The target was a phosphohistidine phosphatase from the Bacteroidota/Chlorobiota group, possibly a single domain of the protein. Its site consisted mostly of loops bearing basic, polar and hydrophobic side chains, and the binder was a 69-residue minibinder. All structures and binding changes described here were computed, not measured.

Target sequence: MSFQIQYYYKFYLVNFVILMINLFLCRHAKSSWADTGLRDIERPLNERGKFDAPLMGEILKNKQESADLILSSPAKRAFKTAKIIAEKIGYDLKDIEIEDDLYMAGTNDFLNVLEKMNSKNKNIMLFSHNFGITDFANYISNSKIANIPTCGIVKINFSFSDWKKIKNNKGTLQYFIYPKMFKHGS

Starting binder sequence: MTRTPEELVDFMQARVAEFESNPRFQAGVAEVKRNPDAGAPRLVQMMFGDPDELTDEEKDYLKELARRL

In silico complex, binder last:
């Protein structure tokens, strides 16, 4: 490939990447009711969740996925999942933002949160809860996912670069992964 | 079941008190009324998740309680 063609190809590839944005919808890892006296928002991860979160973080790292912004529900189970995954992909834990509207969020809550995001953030990962997260994944990507299991991750690509456009546009499902896919008997 | 029905009622009531003003919970209750067979499992999963600490029988009892909200 000639120098002029390689330069032209590189220029278009760089601009294409800049114009694309990605959303990762992450359901928190499995949590515990061992202490039934806790408020829901205070529930910790159980032992399966403590195993699954680093597993899925390693999977994302091996896919060379990254985040410009990680948003988490204030629930302890969501924030702990976000911290574990952030550590695996090299995202600074102090930069994780708590977003109160992600706690038990529905489709409109997700849209309202995302439309306000700074367009410098091309890759946003958010950690939230079912069934709002499954409903939203299906809504925004025109998919028919029956259920996003705990620590399940849906990646959605958009052909626009301004998060404000998410109110009136759909994305394309890139992948749906979950812990059982990478364990025995999956 | 390892828990009494009364303990499960208390567990449900604590979650209802915690979530009663939440619009997603209110929508879940409305869905149970429209379609209890689909709505009750979804509402119980929202309120309790899928905890290993509850037996399938206890989870089924919570679904029955959800139908009465």
């Amino acid at each position: 490939m000639s120098f002029q063609i390689q330069y032209y190809y590189k220029f278009y590839l760089v601009n294409f990447v800049i114009l694309m944005i990605n959303l990762f919808l992450c359901r928190h890892a499995k949590s515990s009711w061992a202490d039934t006296g806790l408020r829901d928002i205070e529930r910790p991860l159980n032992e399966r969740g403590k195993f699954d979160a680093p597993l899925m973080g390693e999977i994302l790292k091996n896919k060379q996925e990254s985040a410009d912004l990680i948003l988490s529900s204030p629930a302890k189970r969501a924030f702990k999942t976000a911290k574990i995954i952030a550590e695996k992909i090299g995202y600074d834990l102090k930069d994780i933002e708590i977003e109160d509207d992600l706690y038990m969020a529905g489709t409109n809550d997700f849209l309202n949160v995302l439309e306000k995001m700074n367009s410098k953030n091309k890759n946003i990962m958010l950690f939230s809860h079912n069934f709002g997260i499954t409903d939203f994944a299906n809504y925004i990507s025109n998919s028919k996912i029956a259920n996003i299991p705990t620590c399940g991750i849906v990646k959605i690509n958009f052909s626009f670069s301004d998060w404000k456009k998410i109110k009136n546009n759909k994305g394309t499902l890139q992948y749906f992964i979950y812990p059982k896919m990478f364990k025995h008997g999956s | 079941m390892t828990r009494t029905p009364e303990e499960l009622v208390d567990f449900m009531q604590a979650r209802v008190a915690e979530f009663e003003s939440n619009p997603r919970f209110q929508a879940g209750v409305a869905e149970v009324k429209r379609n209890p067979d689909a709505g009750a499992p979804r509402l119980v999963q929202m309120m309790f998740g899928d905890p290993d600490e509850l037996t399938d029988e206890e989870k089924d009892y919570l679904k029955e309680l959800a139908r009465r909200l």

The first variant combined R15K, F19I and E53R. Binder Arg15 had rested on target Trp33, Phe19 on target Asp40, Tyr103 and Met104, and Glu53 had hydrogen-bonded to the target's Ser32–Ala34 loop. The combination was predicted to be severely damaging, and no reliable binding mode emerged. Placing arginine near target Lys30 and Arg43 may have contributed.

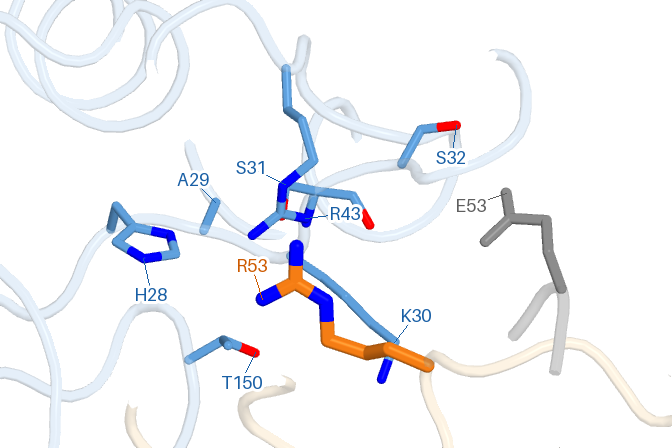
E53R overlaid on the earlier pose near target Lys30, Ser32 and Arg43, with the old side chain gray, the new one orange and target residues blue. These views use one predicted model apiece and draw its polar contacts as dashes; some don't hold up in repeat predictions, and the text doesn't count them.

F11L and G49D were also made in the starting design, where binder Phe11 lay against target Trp33 and Thr36, and Gly49 only grazed target Arg43. The pair was predicted to be advantageous and became the best design so far. Leu11 kept the Thr36 contact, while Asp49 formed salt bridges with target Arg27 and Arg77 and hydrogen bonds with His28 and Ser31. A carboxylate in this basic pocket probably explained the gain, although it was not tested alone.

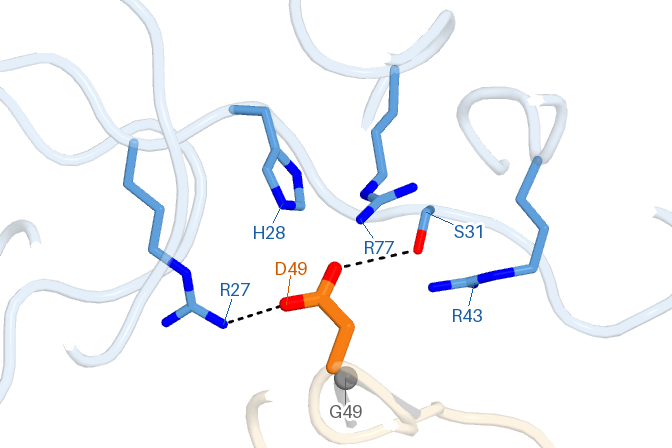
G49D among target Arg27, His28, Ser31, Arg43 and Arg77.

Q45R, D49E and D52Q followed. Binder Gln45 had hydrogen-bonded to target Asn130, Asp49 had occupied the pocket, and Asp52 had paired with target Lys30 and Arg48. This variant was predicted to destabilize the complex strongly. Arg45 lay on target Phe131 and Glu49 retained the pocket's salt bridges, but Gln52 could no longer form any. Lost negative charge and a shifted binder loop were plausible causes, since backbone hydrogen bonds to target Lys30 and Trp33 also disappeared.

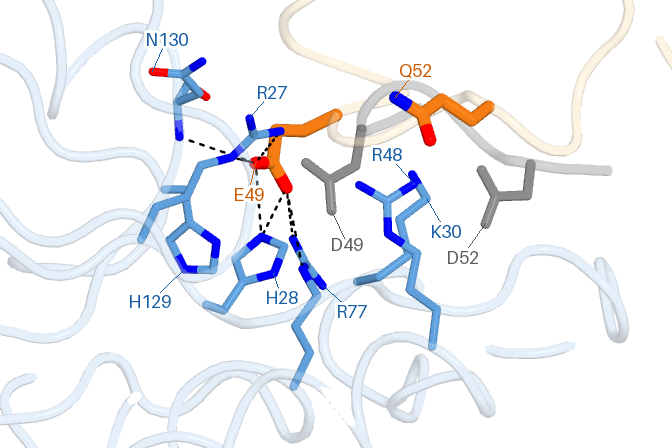
D49E and D52Q with target Arg27, Lys30, Arg48 and Arg77.

L11K, E18N and R42D replaced binder residues that touched, respectively, target Thr36, Arg39 and Asp40, and Phe131 and Asp135. The predicted damage was large, and the binder could not be placed with confidence. Asn18 removed a charge beside target Arg39, and Asp42 may have repelled target Asp135.

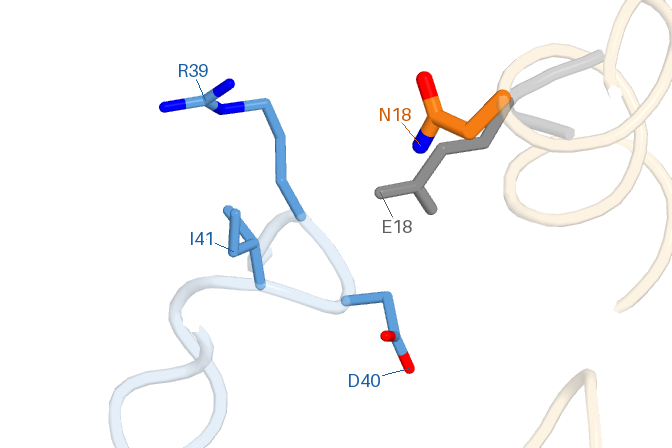
E18N overlaid on the earlier pose beside target Arg39, Asp40 and Ile41.

Another variant carried E18D, F19Q and D52Y. Binder Glu18 had hydrogen-bonded to the target's Asp40 backbone, Phe19 had covered target Asp40 and Met104, and Asp52 had paired with target Lys30 and Arg48. These changes were predicted to be highly damaging, leaving no dependable pose. Shorter reach at 18, polarity at 19 and lost charge at 52 could each have mattered.

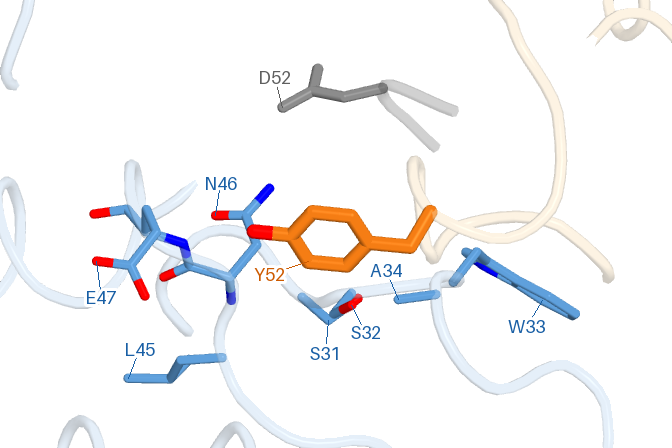
D52Y overlaid on the earlier pose near target Ser32, Trp33 and Asn46.

F19L, R24E and A27E altered binder Phe19 and Arg24, which both contacted target Met104, and Ala27, which had no consistent partner. Strong destabilization was predicted, without a well-defined complex. Glu24 could not donate arginine's hydrogen bond to the Met104 backbone, and may have been disfavored near target Asp109.

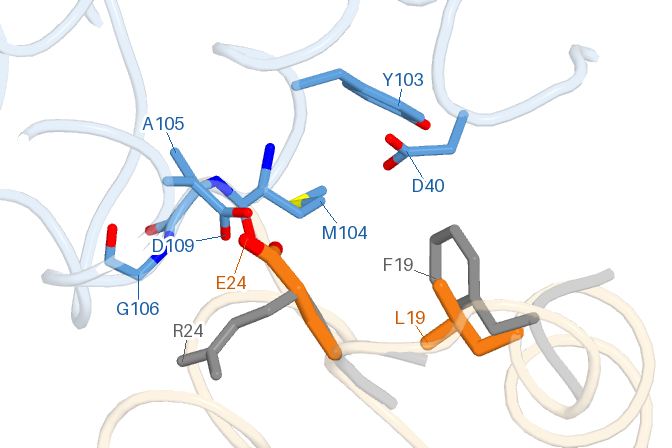
R24E and F19L overlaid on the earlier pose near target Asp40, Met104 and Asp109.

F19Q was then paired with F48Y. Binder Phe19 had leaned on target Met104 and Asp40, while Phe48 met target Trp33 through packing and a backbone hydrogen bond. The pair was predicted to be very damaging and gave no trustworthy pose. Both substitutions added polarity where nonpolar packing was probably preferred.

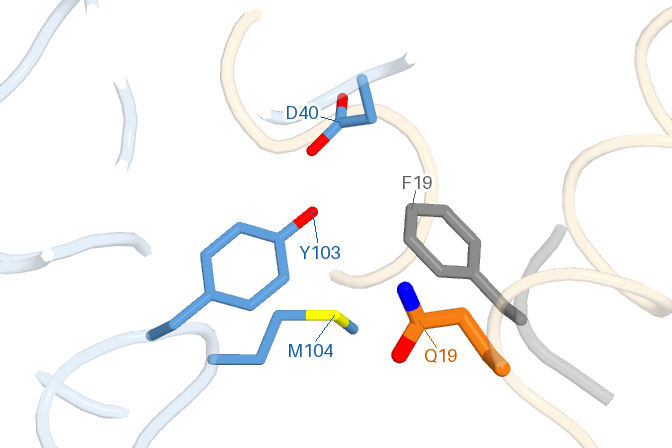
F19Q with target Asp40, Tyr103 and Met104.

R24E and M46F changed binder Arg24 and Met46, both of which lay against target Met104. The model predicted a large destabilization and found no convincing arrangement. R24E again removed a hydrogen-bond donor, but its effect could not be separated from that of the bulkier Phe46.

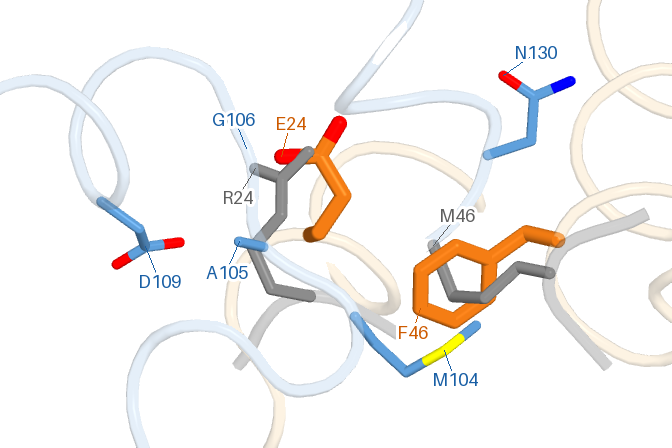
R24E and M46F near target Met104, Ala105 and Asp109.

R15A and F48L shortened binder side chains that both touched target Trp33, with Arg15 also sitting near the like-charged target Arg43. The result was predicted to be severely damaging, and the binding mode was unresolved. Lost cover over the tryptophan ring may have outweighed any relief of repulsion.

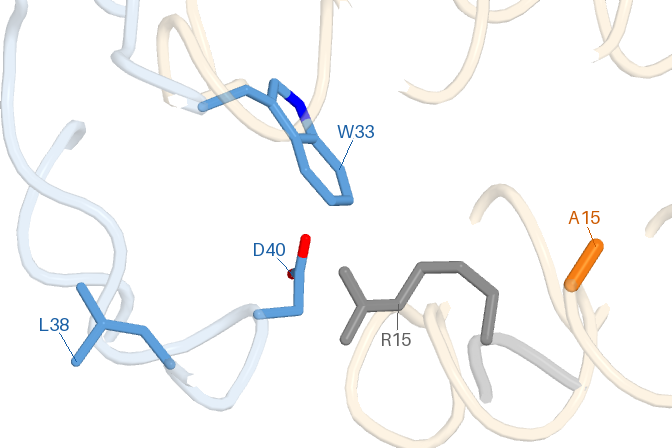
R15A overlaid on the earlier pose near target Trp33, Leu38 and Asp40.

In the next variant, R24T replaced the binder arginine bonded to the target's Met104 backbone, and R42M replaced the one contacting target Phe131 and Asp135. The complex was predicted to be much less stable. Thr24 scarcely reached Met104, Met42 had no lasting contact, and binder Gln45 lost target Asn130. Threonine was probably too short to serve in place of Arg24.

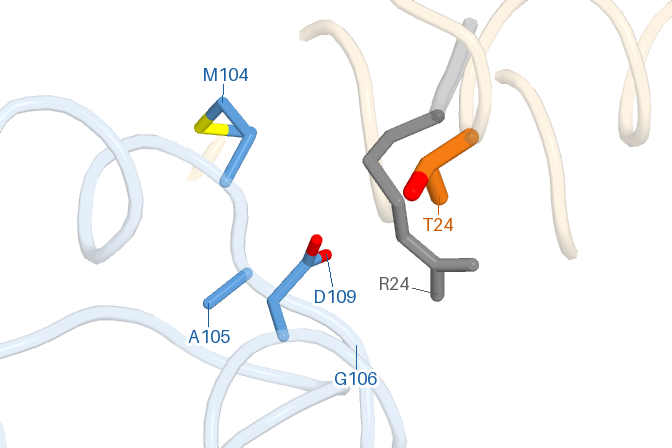
R24T beside target Met104, Ala105, Gly106 and Asp109.

V9S, G28L and M46F were introduced together. Binder Val9 and Gly28 had made no persistent target contact, and Met46 had touched target Met104. The set was predicted to stabilize the complex and was carried forward, with F11L and G49D, as the best design so far.

Phe46 still met Met104, while Ser9 and Leu28 stayed off the interface. Binder Arg3 and Arg15 gained hydrogen bonds to the target backbone at Trp33 and Leu38, respectively, although Arg15 left Trp33 and Arg42 lost Phe131 and Asp135. Better packing was possible, but the contacts did not single out a cause. The result did suggest that R24E had been the main liability in the earlier pairing with M46F.

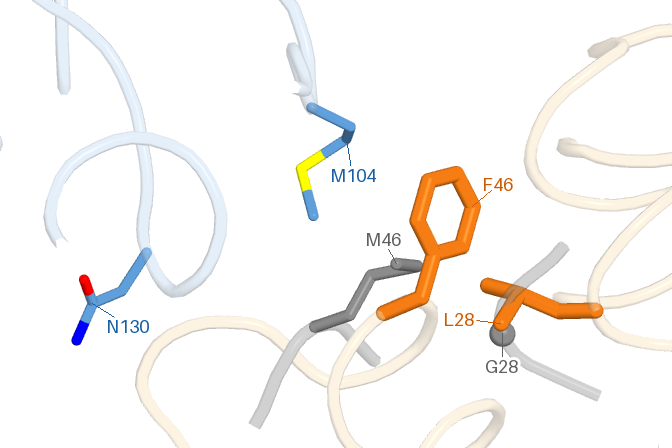
M46F and G28L with target Met104 and Asn130.

Q45F and D49L were made on this new background. Binder Gln45 had rested on target Phe131, and Asp49 had bonded to target His28, Arg43, Arg77 and His129. The pair was predicted to be heavily damaging, with no credible pose. Leucine probably left the pocket's charged and polar groups without a partner.

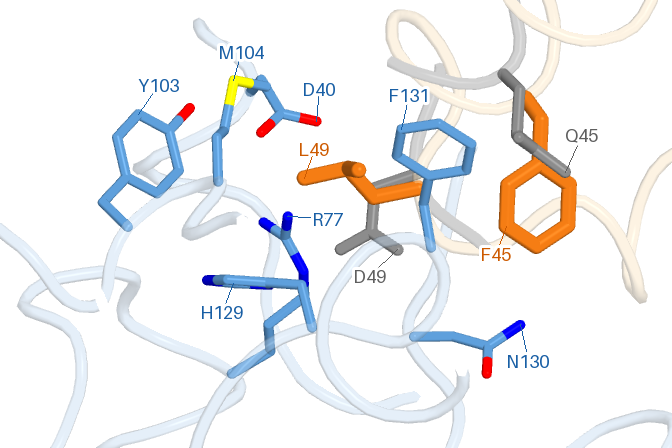
D49L and Q45F near target Arg77, His129 and Phe131.

D52E and E53N acted on the same binder loop, where Asp52 had paired with target Lys30 and Glu53 had engaged target Ser32, Trp33 and Asn46. A large loss of stability was predicted. Glu52 contacted Trp33 and Asn46 instead of Lys30, and Asn53 held no regular contact. Side-chain length therefore appeared to matter here, as well as charge.

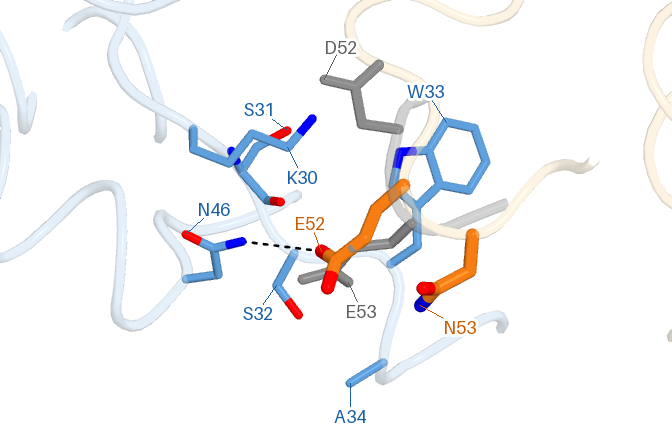
D52E and E53N with target Lys30, Ser32, Trp33 and Asn46.

F19K and Q45V replaced binder Phe19, which covered target Asp40, Tyr103 and Met104, and Gln45, which touched target Phe131. They were predicted to be strongly damaging. Val45 kept the Phe131 contact, and Lys19 formed a salt bridge with Asp40 and a hydrogen bond with Tyr103. These polar bonds apparently did not compensate for the lost aromatic packing, though Val45 may have shared responsibility.

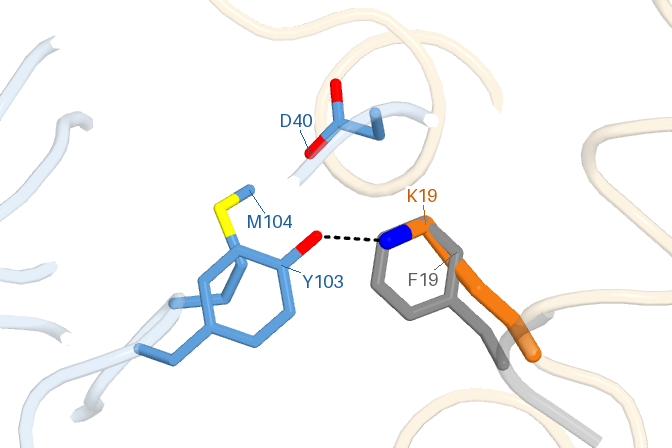
F19K with target Asp40, Tyr103 and Met104.

L11Q, E53Q and L54V each changed a binder residue lying against target Trp33. The variant was predicted to destabilize the complex greatly and had no settled pose. A less hydrophobic surround for the tryptophan, together with the neutralized Glu53, offered a likely explanation.

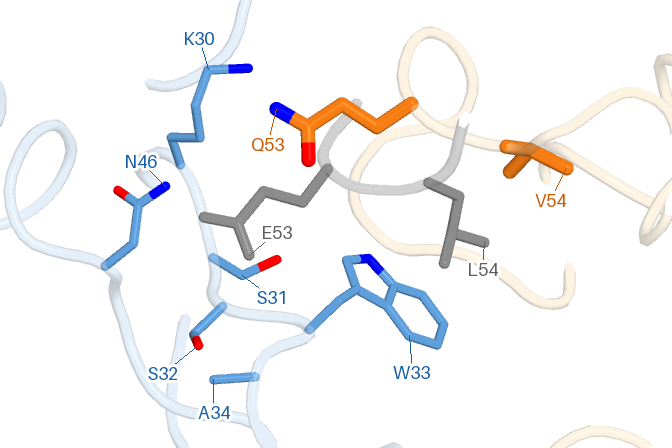
E53Q and L54V overlaid on the earlier pose near target Ser32, Trp33 and Asn46.

E18K and R24M involved binder Glu18, which lay on target Arg39 and bonded to the backbone of Asp40 and Ile41, and Arg24, which bonded to the target's Ala105 backbone. Severe damage was predicted, and the binder's position was uncertain. Lysine cannot accept hydrogen bonds and methionine cannot donate them, so both backbone links were probably lost.

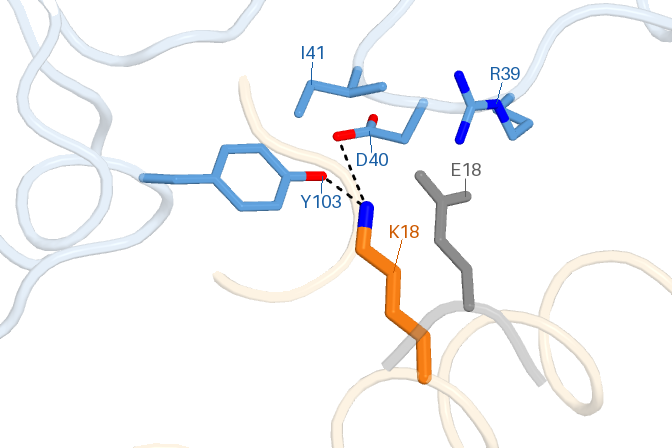
E18K beside target Arg39, Asp40, Ile41 and Tyr103.

E18N and E53R removed the binder glutamates that engaged the target's Arg39–Ile41 and Ser32–Trp33 segments, respectively. This pair was predicted to be highly damaging, yielding no reliable complex. As in the earlier variants containing either substitution, the loss of a long acidic side chain near basic target residues was a plausible cause.

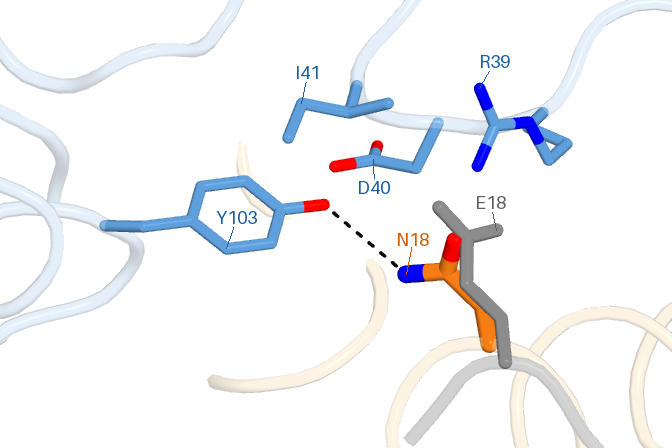
E18N beside target Arg39, Asp40, Ile41 and Tyr103.

The best design overall carried V9S, F11L, G28L, M46F and G49D. It was predicted to bind far better than the starting design, with a confidently modelled interface.

Final binder sequence: MTRTPEELSDLMQARVAEFESNPRFQALVAEVKRNPDAGAPRLVQFMFDDPDELTDEEKDYLKELARRL

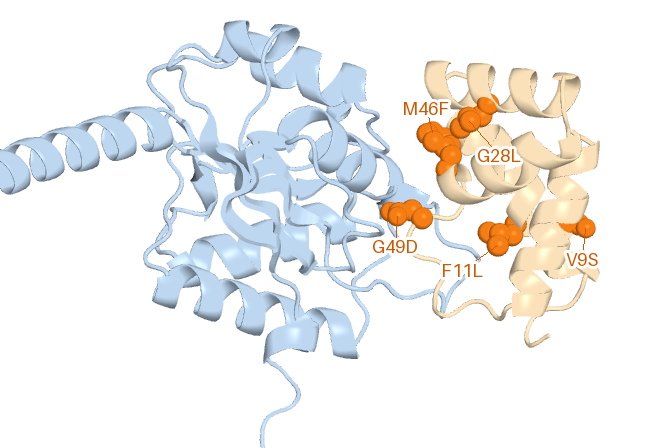
The final complex, with the target pale blue, the binder pale orange and side chains that differ from the start as orange spheres.

The predictions favored an acidic binder loop facing the target's basic pocket and its rim: Asp49 against His28, Arg77 and His129, Asp50 and Asp52 against Lys30, and Glu53 along Ser32 and Trp33. They also favored hydrophobic cover, with binder Leu11, Phe48 and Leu54 on target Trp33, and binder Phe19 and Phe46 on target Met104. Long polar side chains secured the target backbone, with binder Glu18 at Asp40 and Ile41, Arg15 at Leu38 and Arg24 at Ala105. Binder Gln45 lay on target Phe131, whereas the contacts of Arg42 appeared dispensable.

Because substitutions were always combined, their individual effects remained inferences. On that basis, the predictions argued against neutralizing, reversing or resizing the binder's interface acids, replacing Phe19 or Arg24, and making the side chains around target Trp33 more polar.